# Reading an Interface: A Helical Minibinder on Cas2

The target is the CRISPR-associated endoribonuclease Cas2 from bacteria; the sequence used may be one domain of it.

Target sequence: MTYIISYDIKKDKKRNKISKILEEYGQRLQYSVFICQVPKKELYNILLRMNPIIDKNTDSILIIPINLSKMEIIGTVKIDILTNNDNYIL

The binder is a 90-residue helical minibinder.

Starting binder sequence: MSESSDERELAAALEEIVRIAFRAIKNGDEDVEKAFYRLIRKIKKMKNPSVKRILMSILLSVLELLEPKFNEKFIRELLREVERYLERHS

All structures and outcomes here are computed, not measured, so read every statement about binding as a prediction drawn from models.

## The site

The target offers a sheet with a mostly greasy surface: Ile4, Leu29, Val33, Leu62 and Ile64. Polar groups interrupt it at Ser6, Asp8, Gln30 and Ser60, and loops and a further stretch around Glu72 to Ile81 form its rim.

Two binder helices cover this surface. In helix 1, Ala11 and Glu15 meet target Gln30, Leu14 meets Val33, Phe22 sits over Ser6, Tyr7, Asp8, Ser60 and Leu62, and Lys26 pairs with Asp8. In helix 3, Ile54 and Ser57 face the rim, while Val62 packs against Ile64. Each edit below is made on the running best, which at first is the starting design.

## Helix 1 across the strands

Is the Phe22 to Val variant predicted to strengthen or weaken binding to the target?

Result: Predicted to weaken it, plainly; the running best stays. Phe22 lies across Ser6, Tyr7, Asp8, Ser60 and Leu62 of the target. The model gives Val22 no reliable placement, so its contacts can't be read. A likely reason is size: valine is smaller and lacks the aromatic ring.

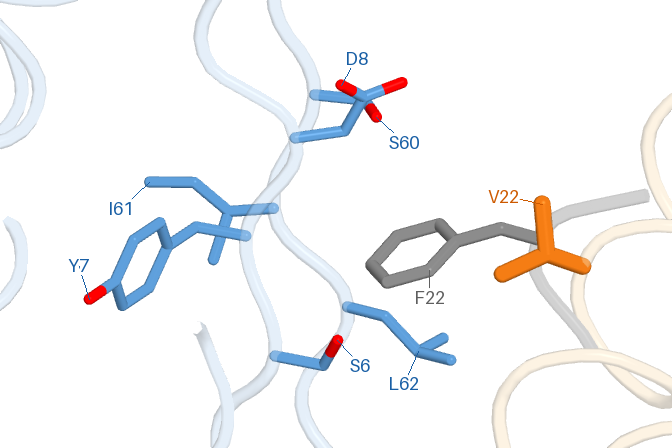
Close-up of Phe22 to Val, old side chain gray, new one orange, with target residues Ser6, Tyr7, Asp8, Ser60, Ile61 and Leu62 in blue. Each close-up shows one of several predicted models, with close polar atoms joined by dashes; a bond that most other predictions lack is treated as absent in the text.

Could you kindly advise me whether Asp6 to Ser weakens or strengthens the predicted grip of this binder on the target?

Result: Neither; the predicted grip is essentially unchanged, and the edit is not carried forward. Asp6, near the start of helix 1, only grazes target Ile74, and Ser6 of the binder does the same. With so little contact on either side of the edit, there is probably little to gain or lose.

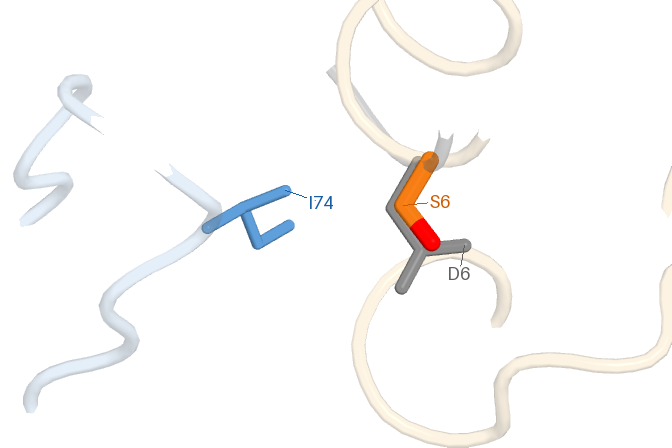
Close-up of Asp6 to Ser, with target residue Ile74.

Would it be possible for you to tell me how predicted binding shifts, if at all, with the Glu15 to Asp variant?

Result: It doesn't shift appreciably, and the running best stays. Glu15 both packs against and hydrogen-bonds to target Gln30. Asp15 keeps the packing but loses the hydrogen bond, plausibly because its side chain is shorter. That bond seems to count for little in the prediction.

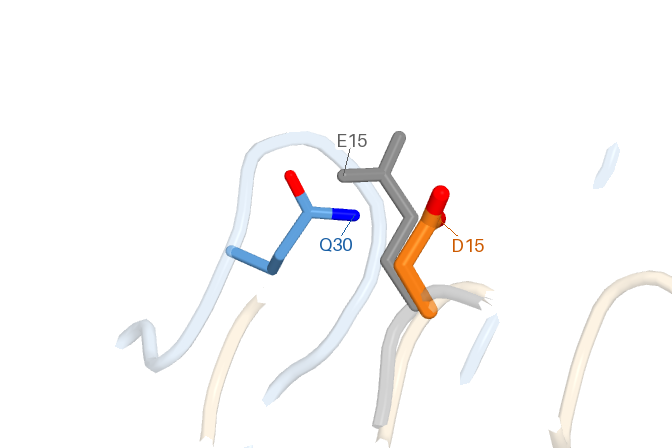
Close-up of Glu15 to Asp, with target residue Gln30.

Does the Glu7 to Ser variant bind the target less well than the running best, as modeled?

Result: No, it is predicted to bind just as well, though not better, so it is set aside. Glu7 packs against target Ile74; the smaller Ser7 merely brushes Ile81. The binder also shifts, and its Ser61 gains a hydrogen bond to the backbone of target Pro65. That gain may offset the loss, but the contacts can't settle it.

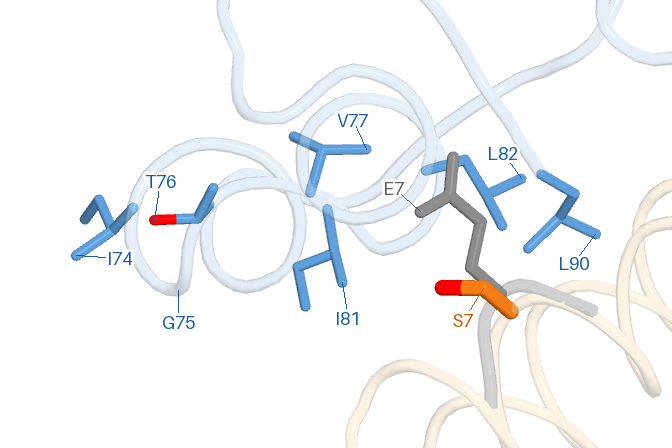
Close-up of Glu7 to Ser, with target residues Ile74, Gly75, Thr76, Val77, Ile81, Leu82 and Leu90.

Does the Leu14 to His variant retain less predicted affinity for the target than the running best?

Result: Yes, far less by prediction, and the running best stays. Leu14 packs against Val33 in the greasy part of the sheet. His14 has no dependable modeled position, so no new contacts can be named. The likely problem is polarity: histidine is a poorer match than leucine for nonpolar surroundings.

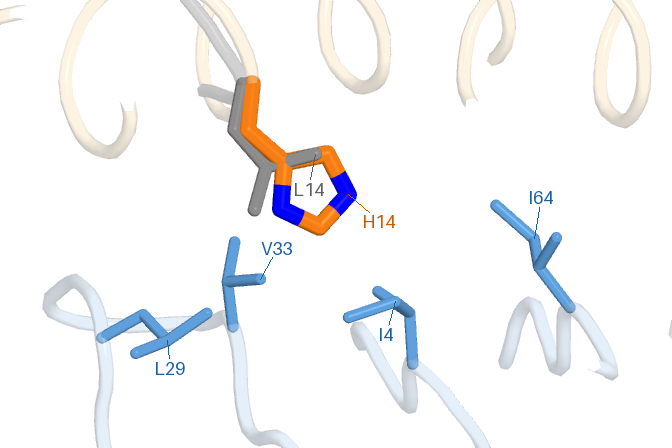
Close-up of Leu14 to His, the variant laid onto the earlier design's pose, with target residues Ile4, Leu29, Val33 and Ile64.

## Helix 3 at the rim, helix 1 at the strand edge

Is the Val51 to Ser variant predicted to strengthen or weaken binding?

Result: Neither; predicted binding stays about the same, and the edit is dropped. Val51, in helix 3, has only a glancing contact with target Ile74, and Ser51 has no lasting one. The position looks peripheral, which would explain its tolerance.

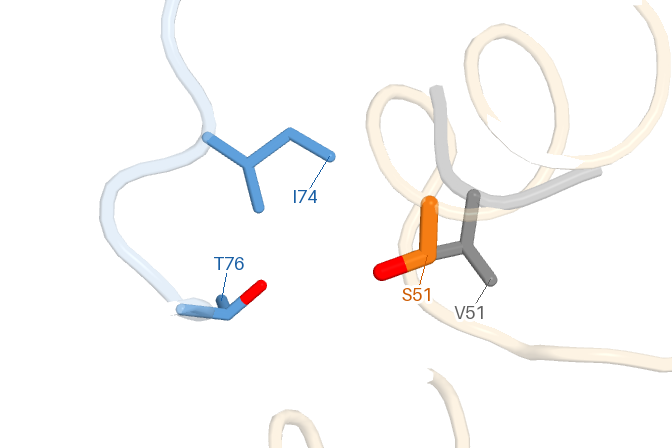
Close-up of Val51 to Ser, with target residues Ile74 and Thr76.

Could you kindly advise me whether Ala11 to Leu weakens or strengthens the predicted grip on the target?

Result: Strengthens it, by a large predicted margin; this variant becomes the running best. Ala11 packs only against target Gln30. Leu11 covers both Leu29 and Gln30, and the binder's backbone at this position now hydrogen-bonds to Gln30. Elsewhere, Ile58 in helix 3 gains packing on Ile4. The larger nonpolar side chain probably helps by covering more of the greasy surface.

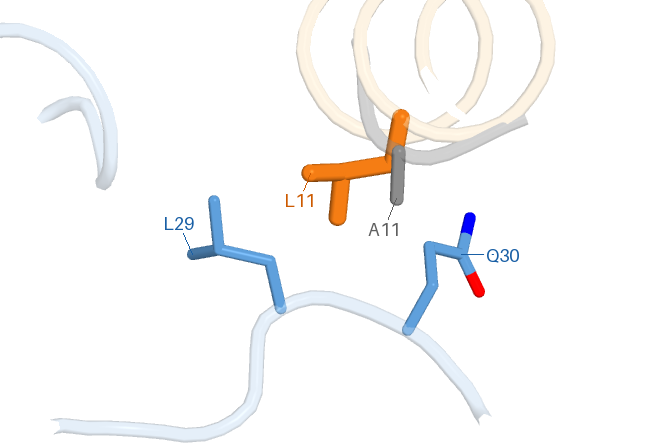
Close-up of Ala11 to Leu, with target residues Leu29 and Gln30.

Would it be possible for you to tell me how predicted binding shifts, if at all, with the Leu65 to Ser variant?

Result: It shifts downward, plainly, in the prediction; the Leu11 design remains the running best. Leu65, in helix 3, touches target Leu62 only lightly, and Ser65 makes no steady contact. The whole pose moves too. Losing a nonpolar side chain may contribute, but so slight a contact doesn't fully explain the drop.

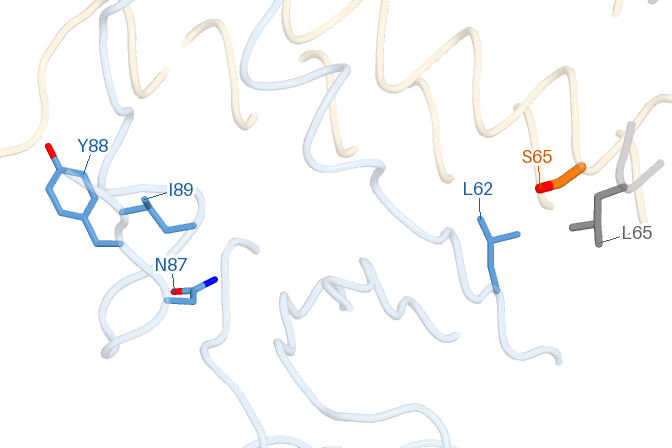
Close-up of Leu65 to Ser, with target residues Leu62, Asn87, Tyr88 and Ile89.

## The mixed patch under position 22, and its surroundings

Does the Phe22 to His variant bind the target less well than the running best, as modeled?

Result: No, it is predicted to bind better, by a plain margin, and it becomes the new running best. Phe22 packs over the Ser6 to Asp8 strand and Ser60 and Leu62. His22 keeps that coverage, adds Ile61, and hydrogen-bonds to Ser60 and to both the side chain and backbone of Ser6. The pose shifts as well: Glu3 reaches Lys78, Ile25 packs on Leu62, and Lys26 hydrogen-bonds to the backbone of Asp8. Histidine likely suits this patch because it is both aromatic and polar.

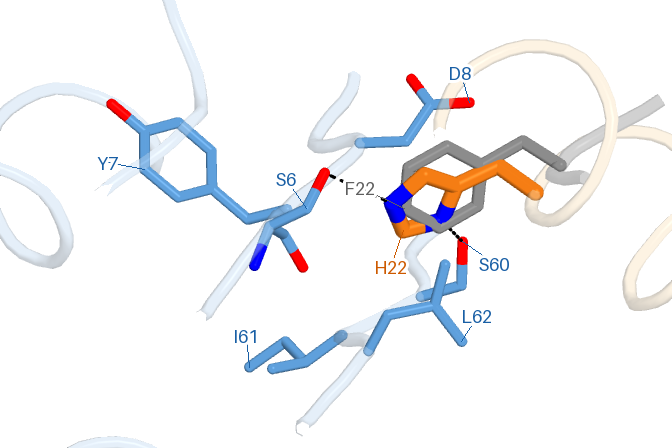
Close-up of Phe22 to His, with target residues Ser6, Tyr7, Asp8, Ser60, Ile61 and Leu62.

Does the Ser50 to Phe variant retain less predicted affinity than the running best?

Result: Yes, it is predicted to retain plainly less; the His22 design stays. In the current pose Ser50, at the start of helix 3, has no steady target contact, and neither does Phe50. The binder shifts, however, and loses Glu3 against Lys78 and Leu65 against Ile64. The bulk of phenylalanine may disturb the fit, though the contacts don't show how.

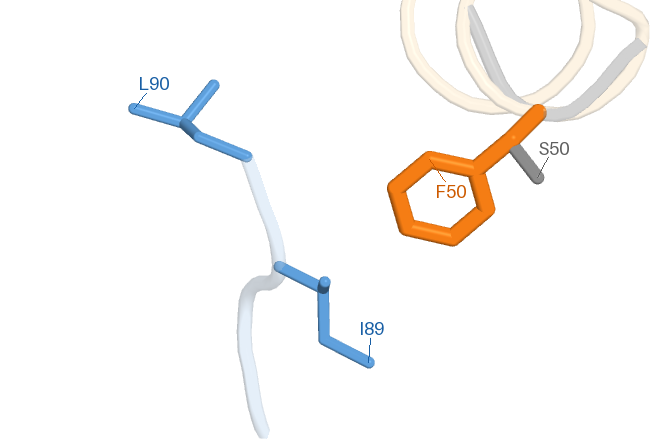
Close-up of Ser50 to Phe, the old binder laid onto the new pose, with target residues Ile89 and Leu90.

Is the Glu7 to Arg variant predicted to strengthen or weaken binding?

Result: Neither; predicted binding is about the same, and the running best stays. Glu7 now lacks a steady contact, while Arg7 packs on target Ile74. Against that, the shifted pose loses Glu3 on Lys78 and His22's packing on Ser6. Gains and losses may roughly cancel.

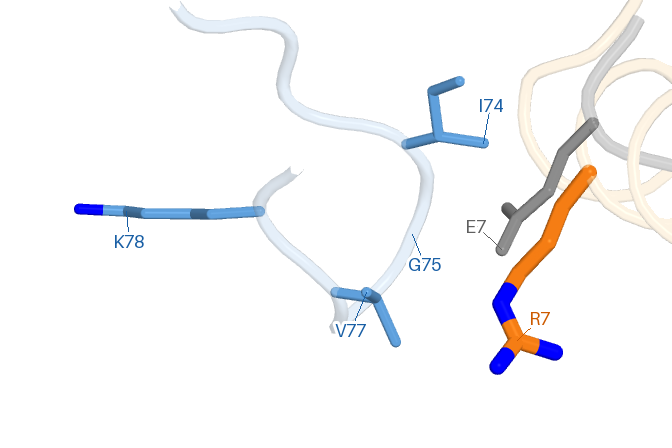
Close-up of Glu7 to Arg, with target residues Ile74, Gly75, Val77 and Lys78.

Could you kindly advise me whether Leu11 to Gln weakens or strengthens the predicted grip?

Result: Weakens it, plainly, in the prediction, so Leu11 is kept. Gln11 retains the backbone hydrogen bond and packing to target Gln30 but loses Leu29. Nearby, Leu14 trades Val33 for Gln30. Glutamine's polar end is probably a poor partner for the nonpolar surface that leucine covers.

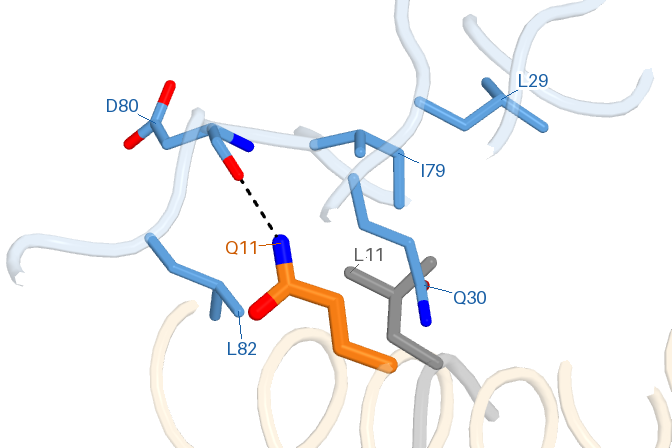
Close-up of Leu11 to Gln, with target residues Leu29, Gln30, Ile79, Asp80 and Leu82.

## The greasy centre, from both helices

Would it be possible for you to tell me how predicted binding shifts, if at all, with the Ile58 to Trp variant?

Result: It shifts sharply downward in the prediction, and the running best stays. Ile58, in helix 3, packs on target Ile4. Trp58 keeps that contact and adds Ile74, which Ile54 also reaches, yet the pose moves. More contact does not mean a better prediction here; tryptophan's size may be hard to accommodate.

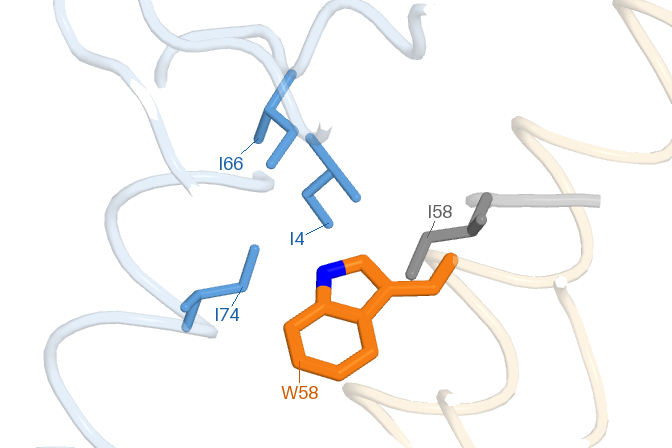
Close-up of Ile58 to Trp, with target residues Ile4, Ile66 and Ile74.

Does the Leu14 to Glu variant bind the target less well than the running best, as modeled?

Result: Yes, far less well by prediction, and Leu14 remains. In the running best it packs on Ile4 and Val33. Glu14 barely reaches these or Gln30, the pose shifts, and Glu3 loses Lys78, although Ile54 gains Glu72. Placing a charge against a nonpolar surface is the likely cost.

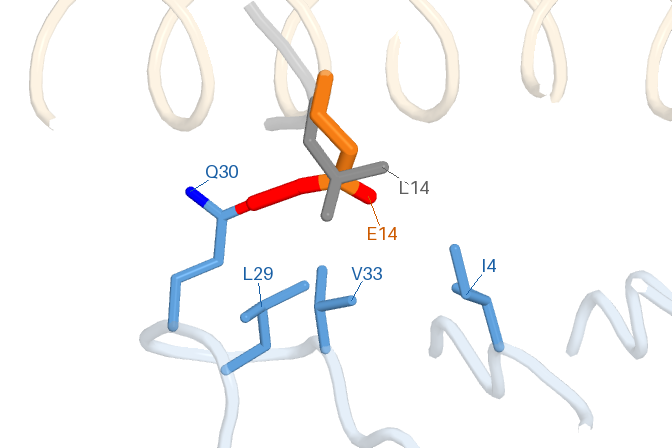
Close-up of Leu14 to Glu, with target residues Ile4, Leu29, Gln30 and Val33.

Does the Leu11 to Tyr variant retain less predicted affinity than the running best?

Result: Yes, plainly less in the prediction; Leu11 stays. Tyr11 still packs on Leu29 but gives up both the packing and the backbone hydrogen bond to Gln30. Glu15 gains a hydrogen bond to Gln30, while Glu3 loses Lys78 and His22 loses its packing on Ser6. Tyrosine is probably too large for this spot.

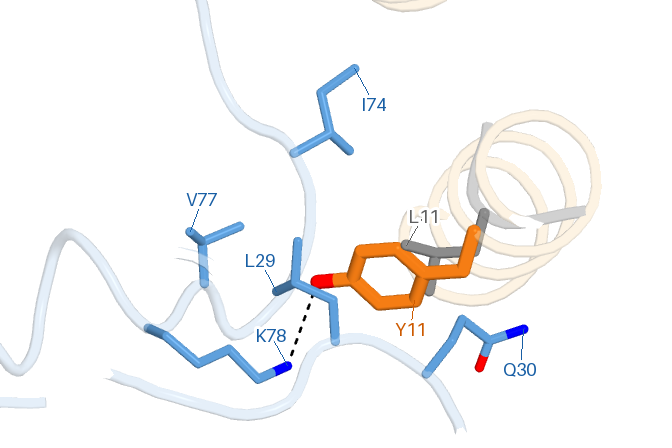
Close-up of Leu11 to Tyr, with target residues Leu29, Gln30, Ile74, Val77 and Lys78.

Is the Ser50 to Met variant predicted to strengthen or weaken binding?

Result: Predicted to weaken it, plainly; Ser50 is kept. Met50 gains packing on target Ile74, and Val18 gains Leu62. In exchange, Glu3 loses Lys78 and Ile25 loses Leu62. A bulkier side chain may disturb contacts elsewhere, but this tally alone doesn't explain the result.

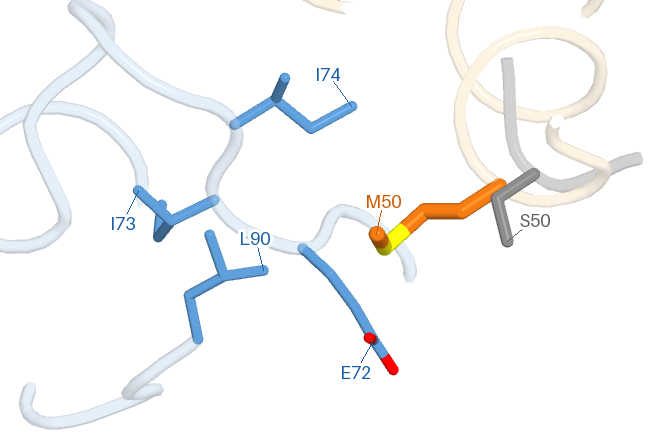
Close-up of Ser50 to Met, with target residues Glu72, Ile73, Ile74 and Leu90.

Could you kindly advise me whether Ile58 to Glu weakens or strengthens the predicted grip?

Result: Weakens it, by a large predicted margin, and the running best is unchanged. Ile58 packs on target Ile4, whereas Glu58 has no trustworthy modeled position. The likely reason is charge, which fits badly among nonpolar neighbors.

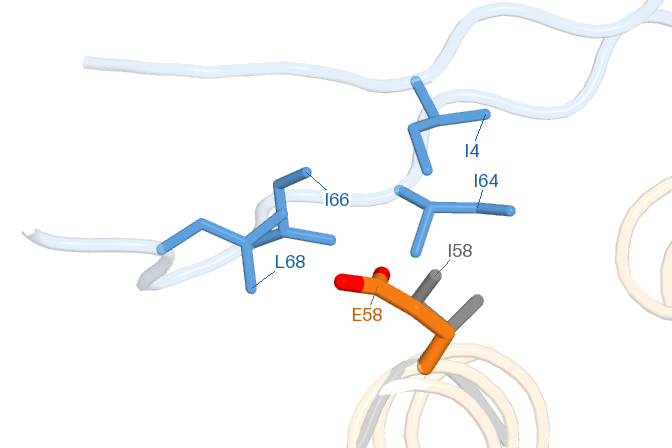
Close-up of Ile58 to Glu, the variant laid onto the earlier design's pose, with target residues Ile4, Ile64, Ile66 and Leu68.

## The whole interface

The overall best is the design carrying both Ala11 to Leu and Phe22 to His. It is predicted to bind far better than the starting design.

Final binder sequence: MSESSDERELLAALEEIVRIAHRAIKNGDEDVEKAFYRLIRKIKKMKNPSVKRILMSILLSVLELLEPKFNEKFIRELLREVERYLERHS

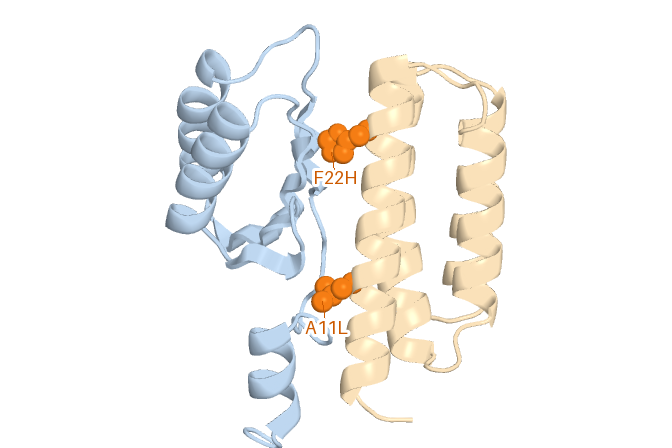
The whole final complex, target pale blue and binder pale orange, with the side chains that differ from the start as orange spheres.

What does this target want from a binder? The predictions favor a nonpolar core of fitted size. Position 11 does best with leucine, which covers Leu29 and Gln30; alanine, glutamine and tyrosine all fare worse. Position 14 needs leucine against Ile4 and Val33, since histidine and glutamate are both very costly. Position 58 favors isoleucine against Ile4, with neither a charge nor a much larger ring tolerated. Leucine is also preferred to serine at 65, for reasons the contacts leave partly open.

Position 22 is different. Its patch mixes polar and nonpolar groups, and the predictions favor histidine over phenylalanine, and phenylalanine over valine: an aromatic ring that can also hydrogen-bond. Nearby, Lys26 pairs with Asp8 in the final model, a sensible match of charges, though no variant tests it.

The edges are more forgiving. Positions 6, 7, 15 and 51 accept the edits tried with little predicted change. Position 50 is the exception: it makes no steady contact in the final design, yet both larger nonpolar residues tried there are predicted to hurt. The predictions therefore advise against charge or polarity in the greasy centre, against oversized side chains at 11 and 58, and against assuming that an added contact must improve binding.